The starting design was a nanobody modelled against an acetyltransferase from Prevotella bivia, with its three CDR loops laid across the target's N-terminal strand and a neighbouring helix.

The target sequence was: MITLRYTVDEASLLQVKKYICKVSNDFNPPFIEEVKDLDMYLDKICSKAKRFEVWLDNILIGLMFAYLNEELSQIYIPFISVDRDYRKRGIARALLDQLKFFKGYSFIRLEVIKNNEALFFYRKYGFVIEENRNNKYLMKYSI

The nanobody began as: DVQLVESGGGLVQPGGSLRLSCAASESSFSKIFMAWYRQGPGEQRELVAVISPEGGTRYADSVKGRFTISRDNAKNMVYLLMSNLRPEDTAVYYCNRWLGEPWGQGTQVTVSS

This is the structural model for those sequences.
């Protein structure tokens, strides 16, 4: 029996780093190439963002960061990923759905690279393109 | 491994109230979304209410305004306060991690005059 466990802020920095290194090449360009210093990036984001984790037993198979900004009434997602072996099982939708439980927020925003297959997923979830930014779209979901 | 023990069910008249309790043995309880589900006779199990680690809640439309989910992270407990009960609320009620498995035995709630 496959048992998934959804948690908030449980994963250690090491577990997060190992996951990001494992899935980095699922991004175009690879996520590690987008950040100047991975260790510094992880220290900063893990201290300031909420982490939403999905575990299979004790193995991290999905991860989302979210910055909660009350002043802008915004939740911003700098990173969301589901391990490719576990995709198309509703896990990414479940991660996004967790953000709806935070009171005082009107919008969820994220950026997606224009030729990324994830664009279809976000549109189907209910995101709309808010802004065109060179090689990326800024997308918005109204809560 | 997670053990979930539901309690507090029983027979109640329409318009009555019950409070269900769920004891969880999950060591990360304070970091997990918890939920109540129910399964009526001949029906599929349905989500009733969800509560986030920080206490944010969402409810099925059929129970909004009548049911209240709450949690006590110090005691690893989740509660469902059911008010203004109707015969259609008759079901076995289950507590679980949101989107989790496996299931406990549940607790029977029967609303009948």
């Amino acid at each position: 029996m496959i048992t998934l466990r959804y948690t908030v802020d449980e994963a250690s920095l090491l577990q997060v780093k190992k996951y990001i290194c494992k899935v980095s090449n699922d991004f175009n360009p690879p996520f590690i190439e987008e950040v100047k210093d991975l260790d510094m990036y992880l220290d900063k984001i893990c201290s300031k963002a909420k982490r939403f984790e999905v575990w299979l037993d004790n193995i991290l198979i999905g991860l989302m960061f979210a910055y909660l900004n009350e002043e802008l009434s915004q939740i911003y997602i700098p990173f969301i990923s589901v391990d490719r072996d576990y995709r198309k099982r509703g896990i990414a939708r479940a991660l996004l759905d967790q953000l709806k439980f935070f009171k005082g927020y009107s919008f969820i925003r994220l950026e997606v690279i224009k030729n990324n297959e994830a664009l279809f997923f976000y549109r189907k979830y209910g995101f709309v393109i808010e802004e065109n930014r060179n090689n990326k779209y800024l997308m918005k979901y109204s809560i | 491994d997670v053990q979930l023990v539901e309690s507090g069910g029983g027979l109640v008249q329409p318009g009555g109230s019950l409070r269900l309790s769920c004891a969880a043995s999950e060591s990360s309880f304070s970091k997990i979304f918890m939920a109540w589900y129910r399964q009526g006779p001949g029906e599929q199990r349905e989500l009733v209410a969800v509560i986030s680690p920080e206490g944010g809640t969402r409810y099925a439309d059929s129970v909004k305004g009548r049911f209240t989910i709450s949690r006590d992270n110090a005691k690893n407990m989740v509660y469902l306060l059911m008010s203004n009960l109707r015969p259609e609320d008759t079901a076995v009620y289950y507590c679980n991690r949101w989107l989790g498995e496996p299931w406990g035995q549940g607790t029977q709630v029967t609303v009948s005059s």

All structures here were predicted, and effects on binding were computed from them rather than measured. Residues are numbered sequentially along each chain, not by an antibody scheme.

In CDR1, Lys31 paired its backbone with target Val8, and Ser28 hydrogen-bonded to target Glu10. The binder's Phe33, Val50, Ser52, Arg58 and Trp98 gathered around Phe101 on the target helix. Glu54 in CDR2 formed a salt bridge with target Lys50, and Leu99 in CDR3 rested against target Tyr6.

Round one changed arginine 58 to glycine in CDR2, and predicted affinity increased. The arginine had leaned on target Phe101, which glycine hardly reached. Binder Ser52 also eased off that ring, but the backbone of binder Thr57 gained a hydrogen bond to target Lys103, and Trp98 met target Ala94. Removing the long side chain may have let the nanobody settle more comfortably. This became the current lead, the design on which new mutations were made.

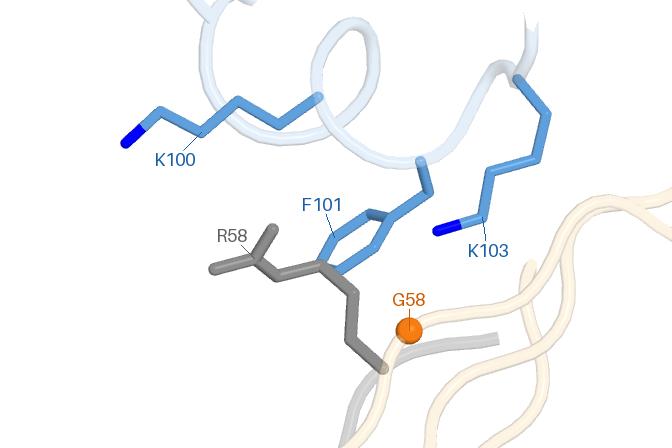
Arginine 58 to glycine, with the old side chain in gray, the new residue in orange and target Lys100, Phe101 and Lys103 in blue. Dashes in these pictures mark polar contacts in a single prediction; a bond that most other predictions lack is treated as absent in the text.

In round two, lysine 31 to proline in CDR1 was predicted to diminish binding severely. Lysine had hydrogen-bonded to the backbones of target Val8 and Asp9, whereas the mutant could not be placed reliably. Proline lacks an amide hydrogen and restricts the backbone, so it probably disrupted that pairing. Lysine stayed.

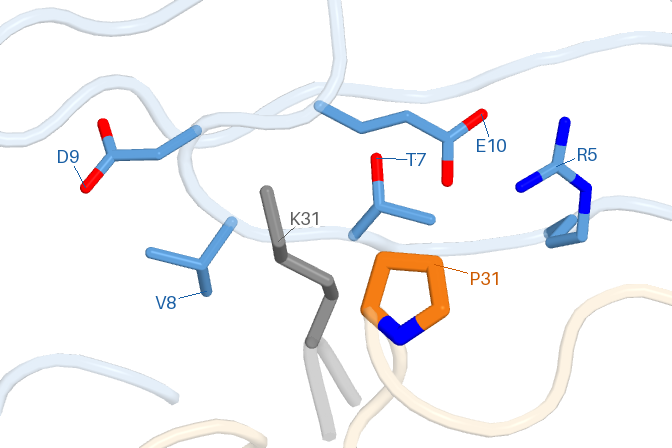
Lysine 31 to proline, beside target Val8, Asp9 and Glu10.

Round three took serine 52 to leucine in CDR2 and left predicted affinity about the same. Serine had only grazed target Phe101, while leucine lay against both Phe101 and Phe102. The added hydrophobic contact brought no evident benefit, and the mutation was not kept.

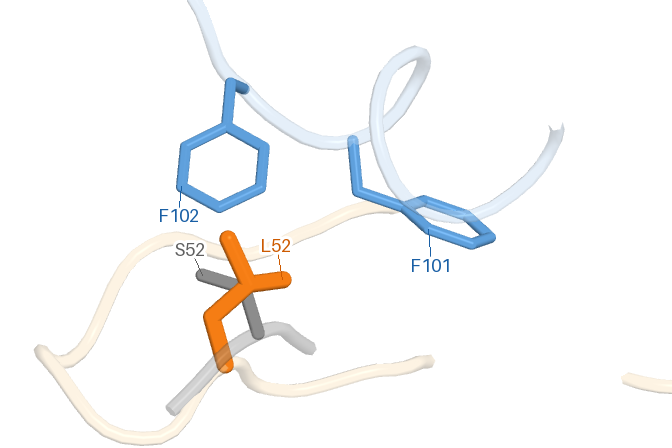
Serine 52 to leucine, with target Phe101 and Phe102.

With glutamate 26 to serine in CDR1, in round four, predicted affinity decreased. Glutamate had brushed target Arg5, and serine made no lasting contact. Even a loosely placed negative charge may have helped by attracting that arginine. The current lead stood.

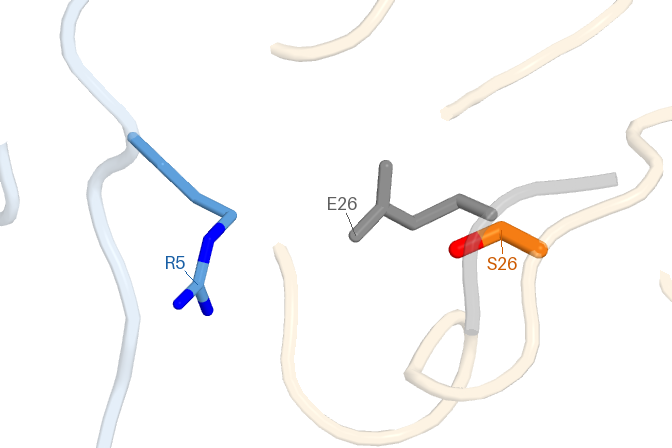
Glutamate 26 to serine, near target Arg5.

Round five combined glutamate 54 to aspartate in CDR2 with leucine 99 to alanine in CDR3, and the pair was predicted to boost binding. The shorter acid gave up the salt bridge to target Lys50 and lay against target Phe102. Alanine still touched target Tyr6 but, unlike leucine, did not reach Ala94. Next door, binder Trp98 gained contact with Tyr6 and traded its packing against Ala94 for a hydrogen bond to that residue's backbone, while binder Thr57 lost its bond to target Lys103. A smaller neighbour may have given the tryptophan room, though neither mutation could be credited alone. Both were carried forward.

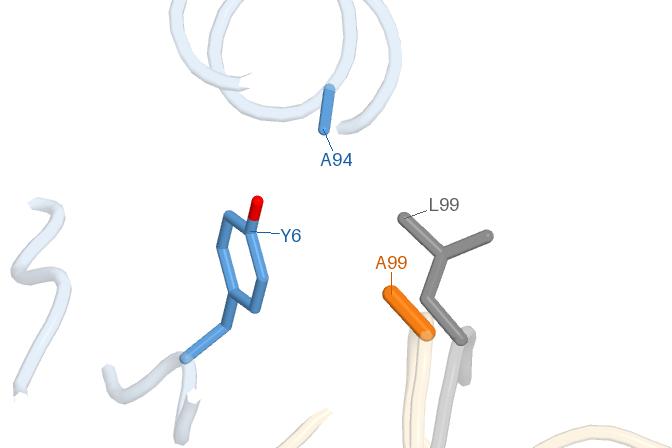
Leucine 99 to alanine, with target Tyr6 and Ala94.

Round six changed aspartate 54 to asparagine, and predicted affinity decreased sharply. Both side chains touched target Phe102. Elsewhere, binder Ser52 regained contact with target Phe101, and Trp98 lost its hydrogen bond to target Ala94. Because asparagine is similar in shape but neutral, the result suggested that negative charge mattered near the target's Lys50 and Lys103. Aspartate remained.

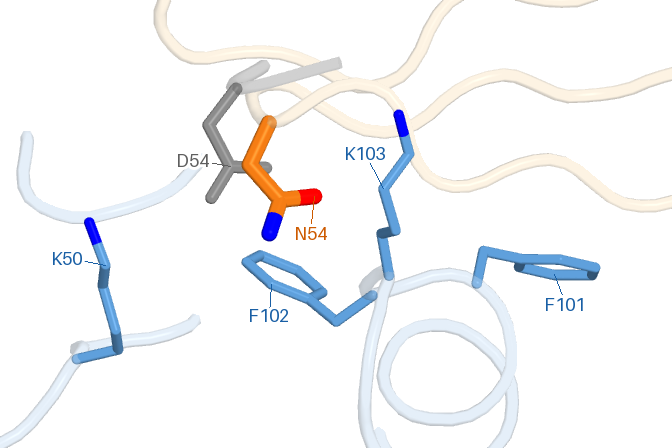
Aspartate 54 to asparagine, among target Lys50, Phe101, Phe102 and Lys103.

In round seven, serine 52 to alanine and proline 53 to leucine together increased predicted affinity. Alanine settled against target Phe101, which serine had only skimmed, and leucine took over proline's contact with target Val8. Binder Asp54 also gained a hydrogen bond to the backbone of target Lys103. A less polar, less constrained CDR2 may have fitted this patch better, but the two contributions were not separated. Both joined the current lead.

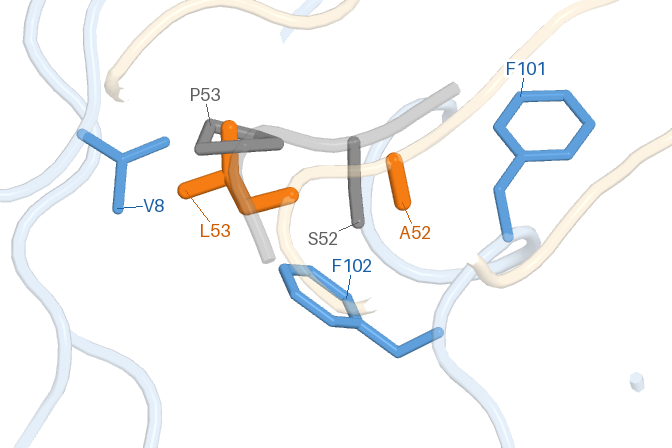
Serine 52 to alanine and proline 53 to leucine, with target Val8, Phe101 and Phe102.

Glycine 56 to glutamine, in round eight, was predicted to diminish binding. Glycine had made little contact from this part of CDR2, while glutamine lay against target Phe102 and Lys103 and hydrogen-bonded to the Lys103 backbone. However, binder Asp54 lost its hold on those same residues, and Ala52 came away from target Phe101. The newcomer seemed to displace more useful contacts than it made, and it was dropped.

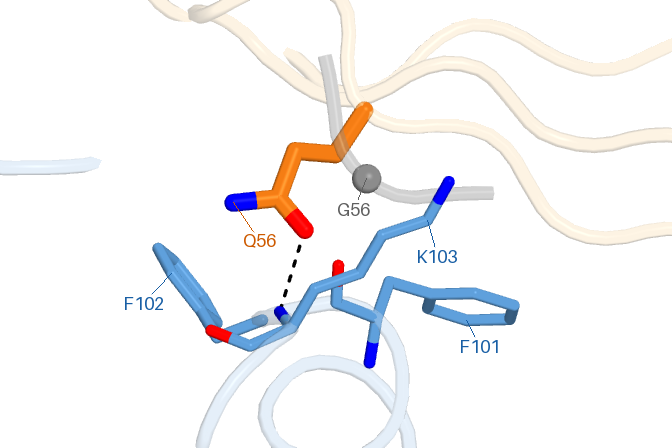
Glycine 56 to glutamine, beside target Phe101, Phe102 and Lys103.

Round nine paired aspartate 54 to isoleucine with glutamate 101 to proline in CDR3, and predicted affinity decreased greatly. Aspartate had engaged target Phe102 and the Lys103 backbone, while glutamate had only brushed target Met1 and Thr3. The double mutant had no dependable placement, so its contacts could not show which mutation was responsible. Neither was kept.

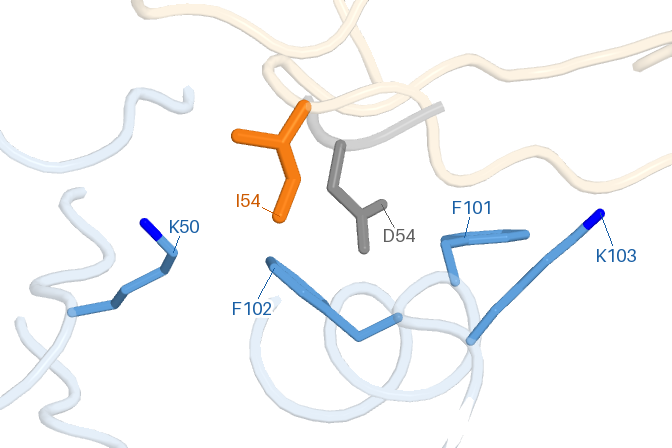
Aspartate 54 to isoleucine, with target Lys50, Phe101, Phe102 and Lys103.

In round ten, aspartate 54 to methionine was predicted to diminish binding drastically. Where aspartate had held target Phe102 and Lys103, there was again no trustworthy arrangement to inspect. Together with the asparagine result, this implied that the position needed an acid despite the aromatic rings nearby. The current lead was unchanged.

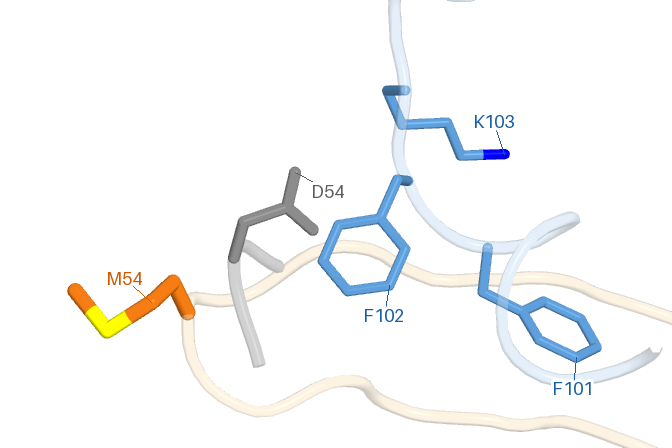
Aspartate 54 to methionine, near target Phe101, Phe102 and Lys103.

Round eleven changed the binder's glutamate 101 to leucine, which was predicted to boost binding. Glutamate had hovered by target Met1 and Thr3. Leucine nestled against target Leu4 and formed a backbone-to-backbone hydrogen bond with it. Hydrophobic contact probably helped hold CDR3 along the target strand, and the mutation was adopted.

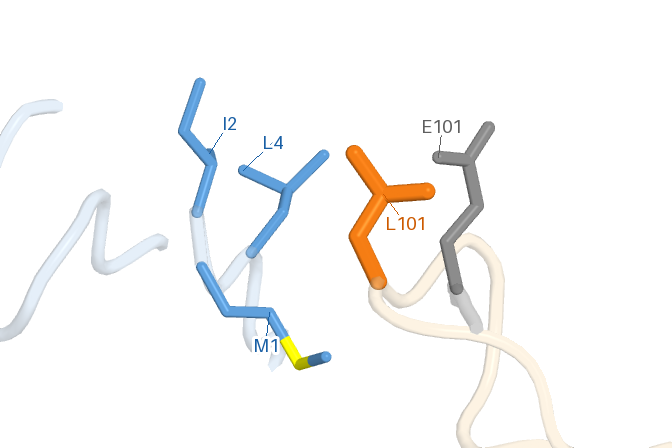
Binder glutamate 101 to leucine, with target Met1, Ile2 and Leu4.

Round twelve took isoleucine 32 to valine in CDR1, and predicted affinity increased. Both residues sat against Thr7 on the target strand, so the contacts did not explain why losing one carbon helped. Valine entered the current lead.

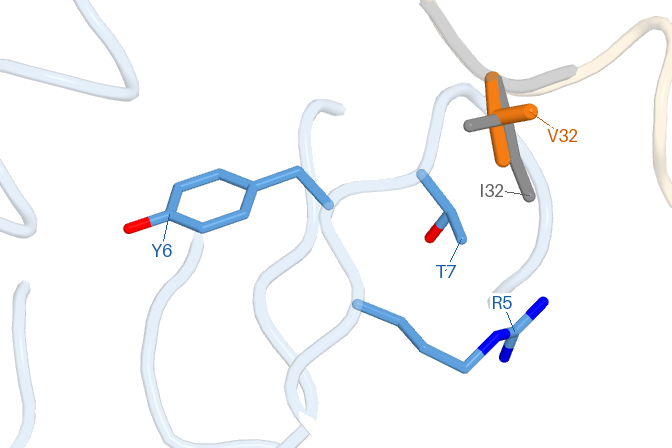
Isoleucine 32 to valine, alongside target Arg5, Tyr6 and Thr7.

Serine 28 to threonine and tryptophan 98 to phenylalanine, combined in round thirteen, decreased predicted affinity. Threonine preserved the hydrogen bond to target Glu10. Phenylalanine still met target Asp97, Gln98 and Phe101, but it lost Tyr6 and touched Ala94 without hydrogen-bonding to it. Binder Phe33 gained contact with target Phe52, while Glu26 lost a salt bridge it had by then formed with target Arg5. Losing tryptophan's larger ring and its NH donor was a plausible cause, although threonine could have contributed. Both mutations were set aside.

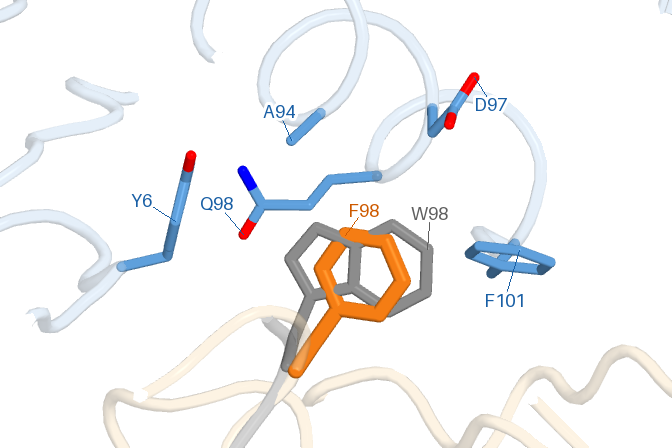
Tryptophan 98 to phenylalanine, among target Tyr6, Ala94, Asp97, Gln98 and Phe101.

In round fourteen, alanine 52 to valine was predicted to diminish binding. Valine kept the contact with target Phe101, but binder Asp54 lost its grip on target Phe102 and Lys103. Size alone was an unlikely explanation, since leucine had been tolerated here in an earlier design. Valine's branching near the backbone, or the since-altered loop, may have made the difference. Alanine stayed.

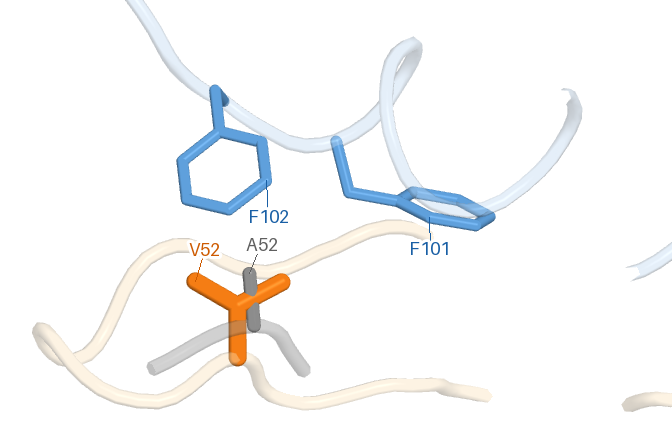
Alanine 52 to valine, with target Phe101 and Phe102.

Round fifteen changed glycine 58 to isoleucine, and predicted affinity decreased steeply. Isoleucine pressed against target Phe101, which glycine had scarcely touched. Arginine had made that contact too, and both fared worse than glycine, suggesting that bulk here hindered the fit. Glycine was retained.

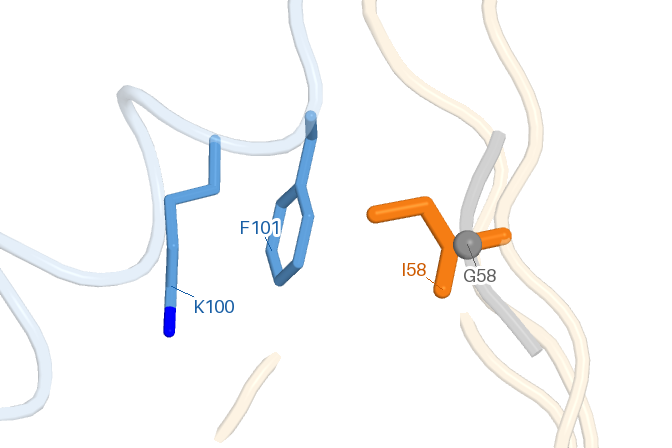
Glycine 58 to isoleucine, beside target Lys100 and Phe101.

Changing the binder's leucine 101 to isoleucine in round sixteen made no appreciable difference to predicted binding. Isoleucine reproduced both the packing and the backbone hydrogen bond with target Leu4, so either hydrophobic shape appeared to serve. The current lead kept leucine.

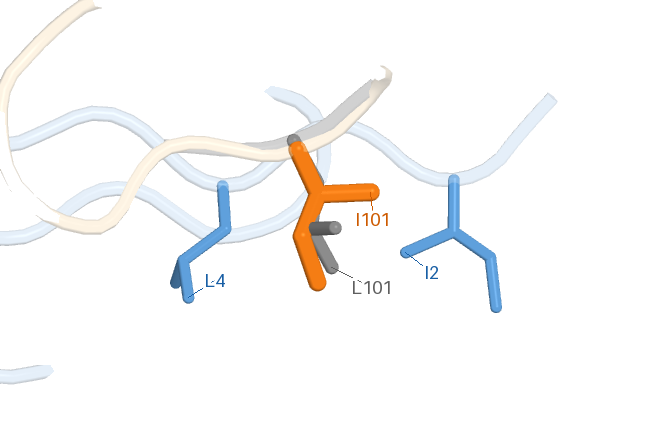
Binder leucine 101 to isoleucine, with target Ile2 and Leu4.

In round seventeen, glycine 100 to valine in CDR3 was predicted to diminish binding greatly. Glycine had skimmed target Leu4, and valine only grazed Thr3 and Leu4. Binder Phe33 and Arg97 gained contacts with target Phe52 and Arg5, respectively. However, binder Leu101 lost both its packing and its hydrogen bond with Leu4, and Glu26 lost its salt bridge to Arg5. Glycine probably allowed a loop shape that valine could not adopt, and it stayed.

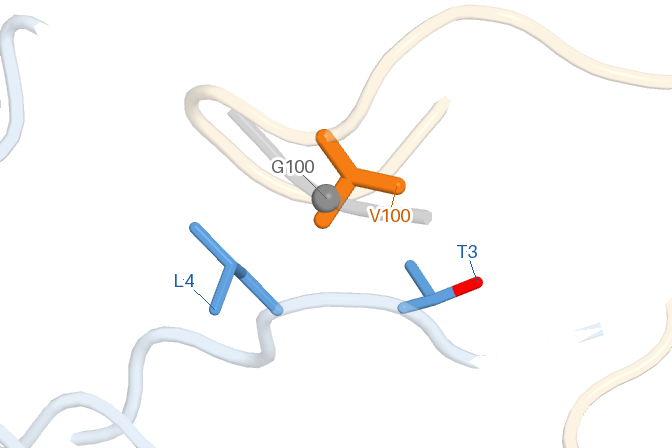
Glycine 100 to valine, near target Thr3 and Leu4.

The best design overall was therefore the one from round twelve, with predicted affinity far above that of the start and a confidently modelled interface. Its new residues were Val32, Ala52, Leu53, Asp54, Gly58, Ala99 and Leu101.

Its sequence was: DVQLVESGGGLVQPGGSLRLSCAASESSFSKVFMAWYRQGPGEQRELVAVIALDGGTGYADSVKGRFTISRDNAKNMVYLLMSNLRPEDTAVYYCNRWAGLPWGQGTQVTVSS

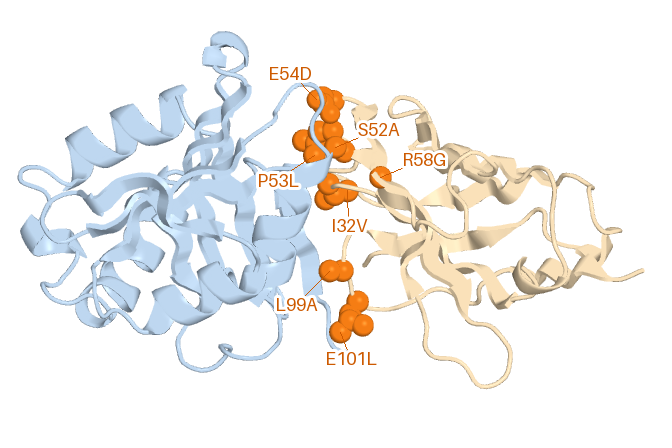
The whole final complex, with the target in pale blue, the binder in pale orange and side chains that differ from the start as orange spheres.

Taken together, the predictions favored a binder that held the target's N-terminal strand through backbone hydrogen bonds, from position 31 to target Val8 and from a leucine or isoleucine at 101 to target Leu4. Along that stretch, they favored valine at 32 and an acid at 26 facing target Arg5, with a hydroxyl at 28 reaching target Glu10. On the helix side, the preferred design surrounded target Phe101 with the binder's Phe33, Val50, Ala52 and Trp98, the tryptophan also linking target Tyr6 and Ala94. Binder Leu53 and Ala99 accompanied predicted gains, though only in paired mutations. Position 54 called for a negative charge, supplied by aspartate beside target Phe102 and Lys103.

The predictions disfavored proline at binder position 31, neutral replacements at 26 and especially 54, valine at 52, and bulky substitutes for the glycines at 56, 58 and 100. Against this target, they tended to favor small residues that left neighbouring contacts intact over larger ones that added contacts of their own.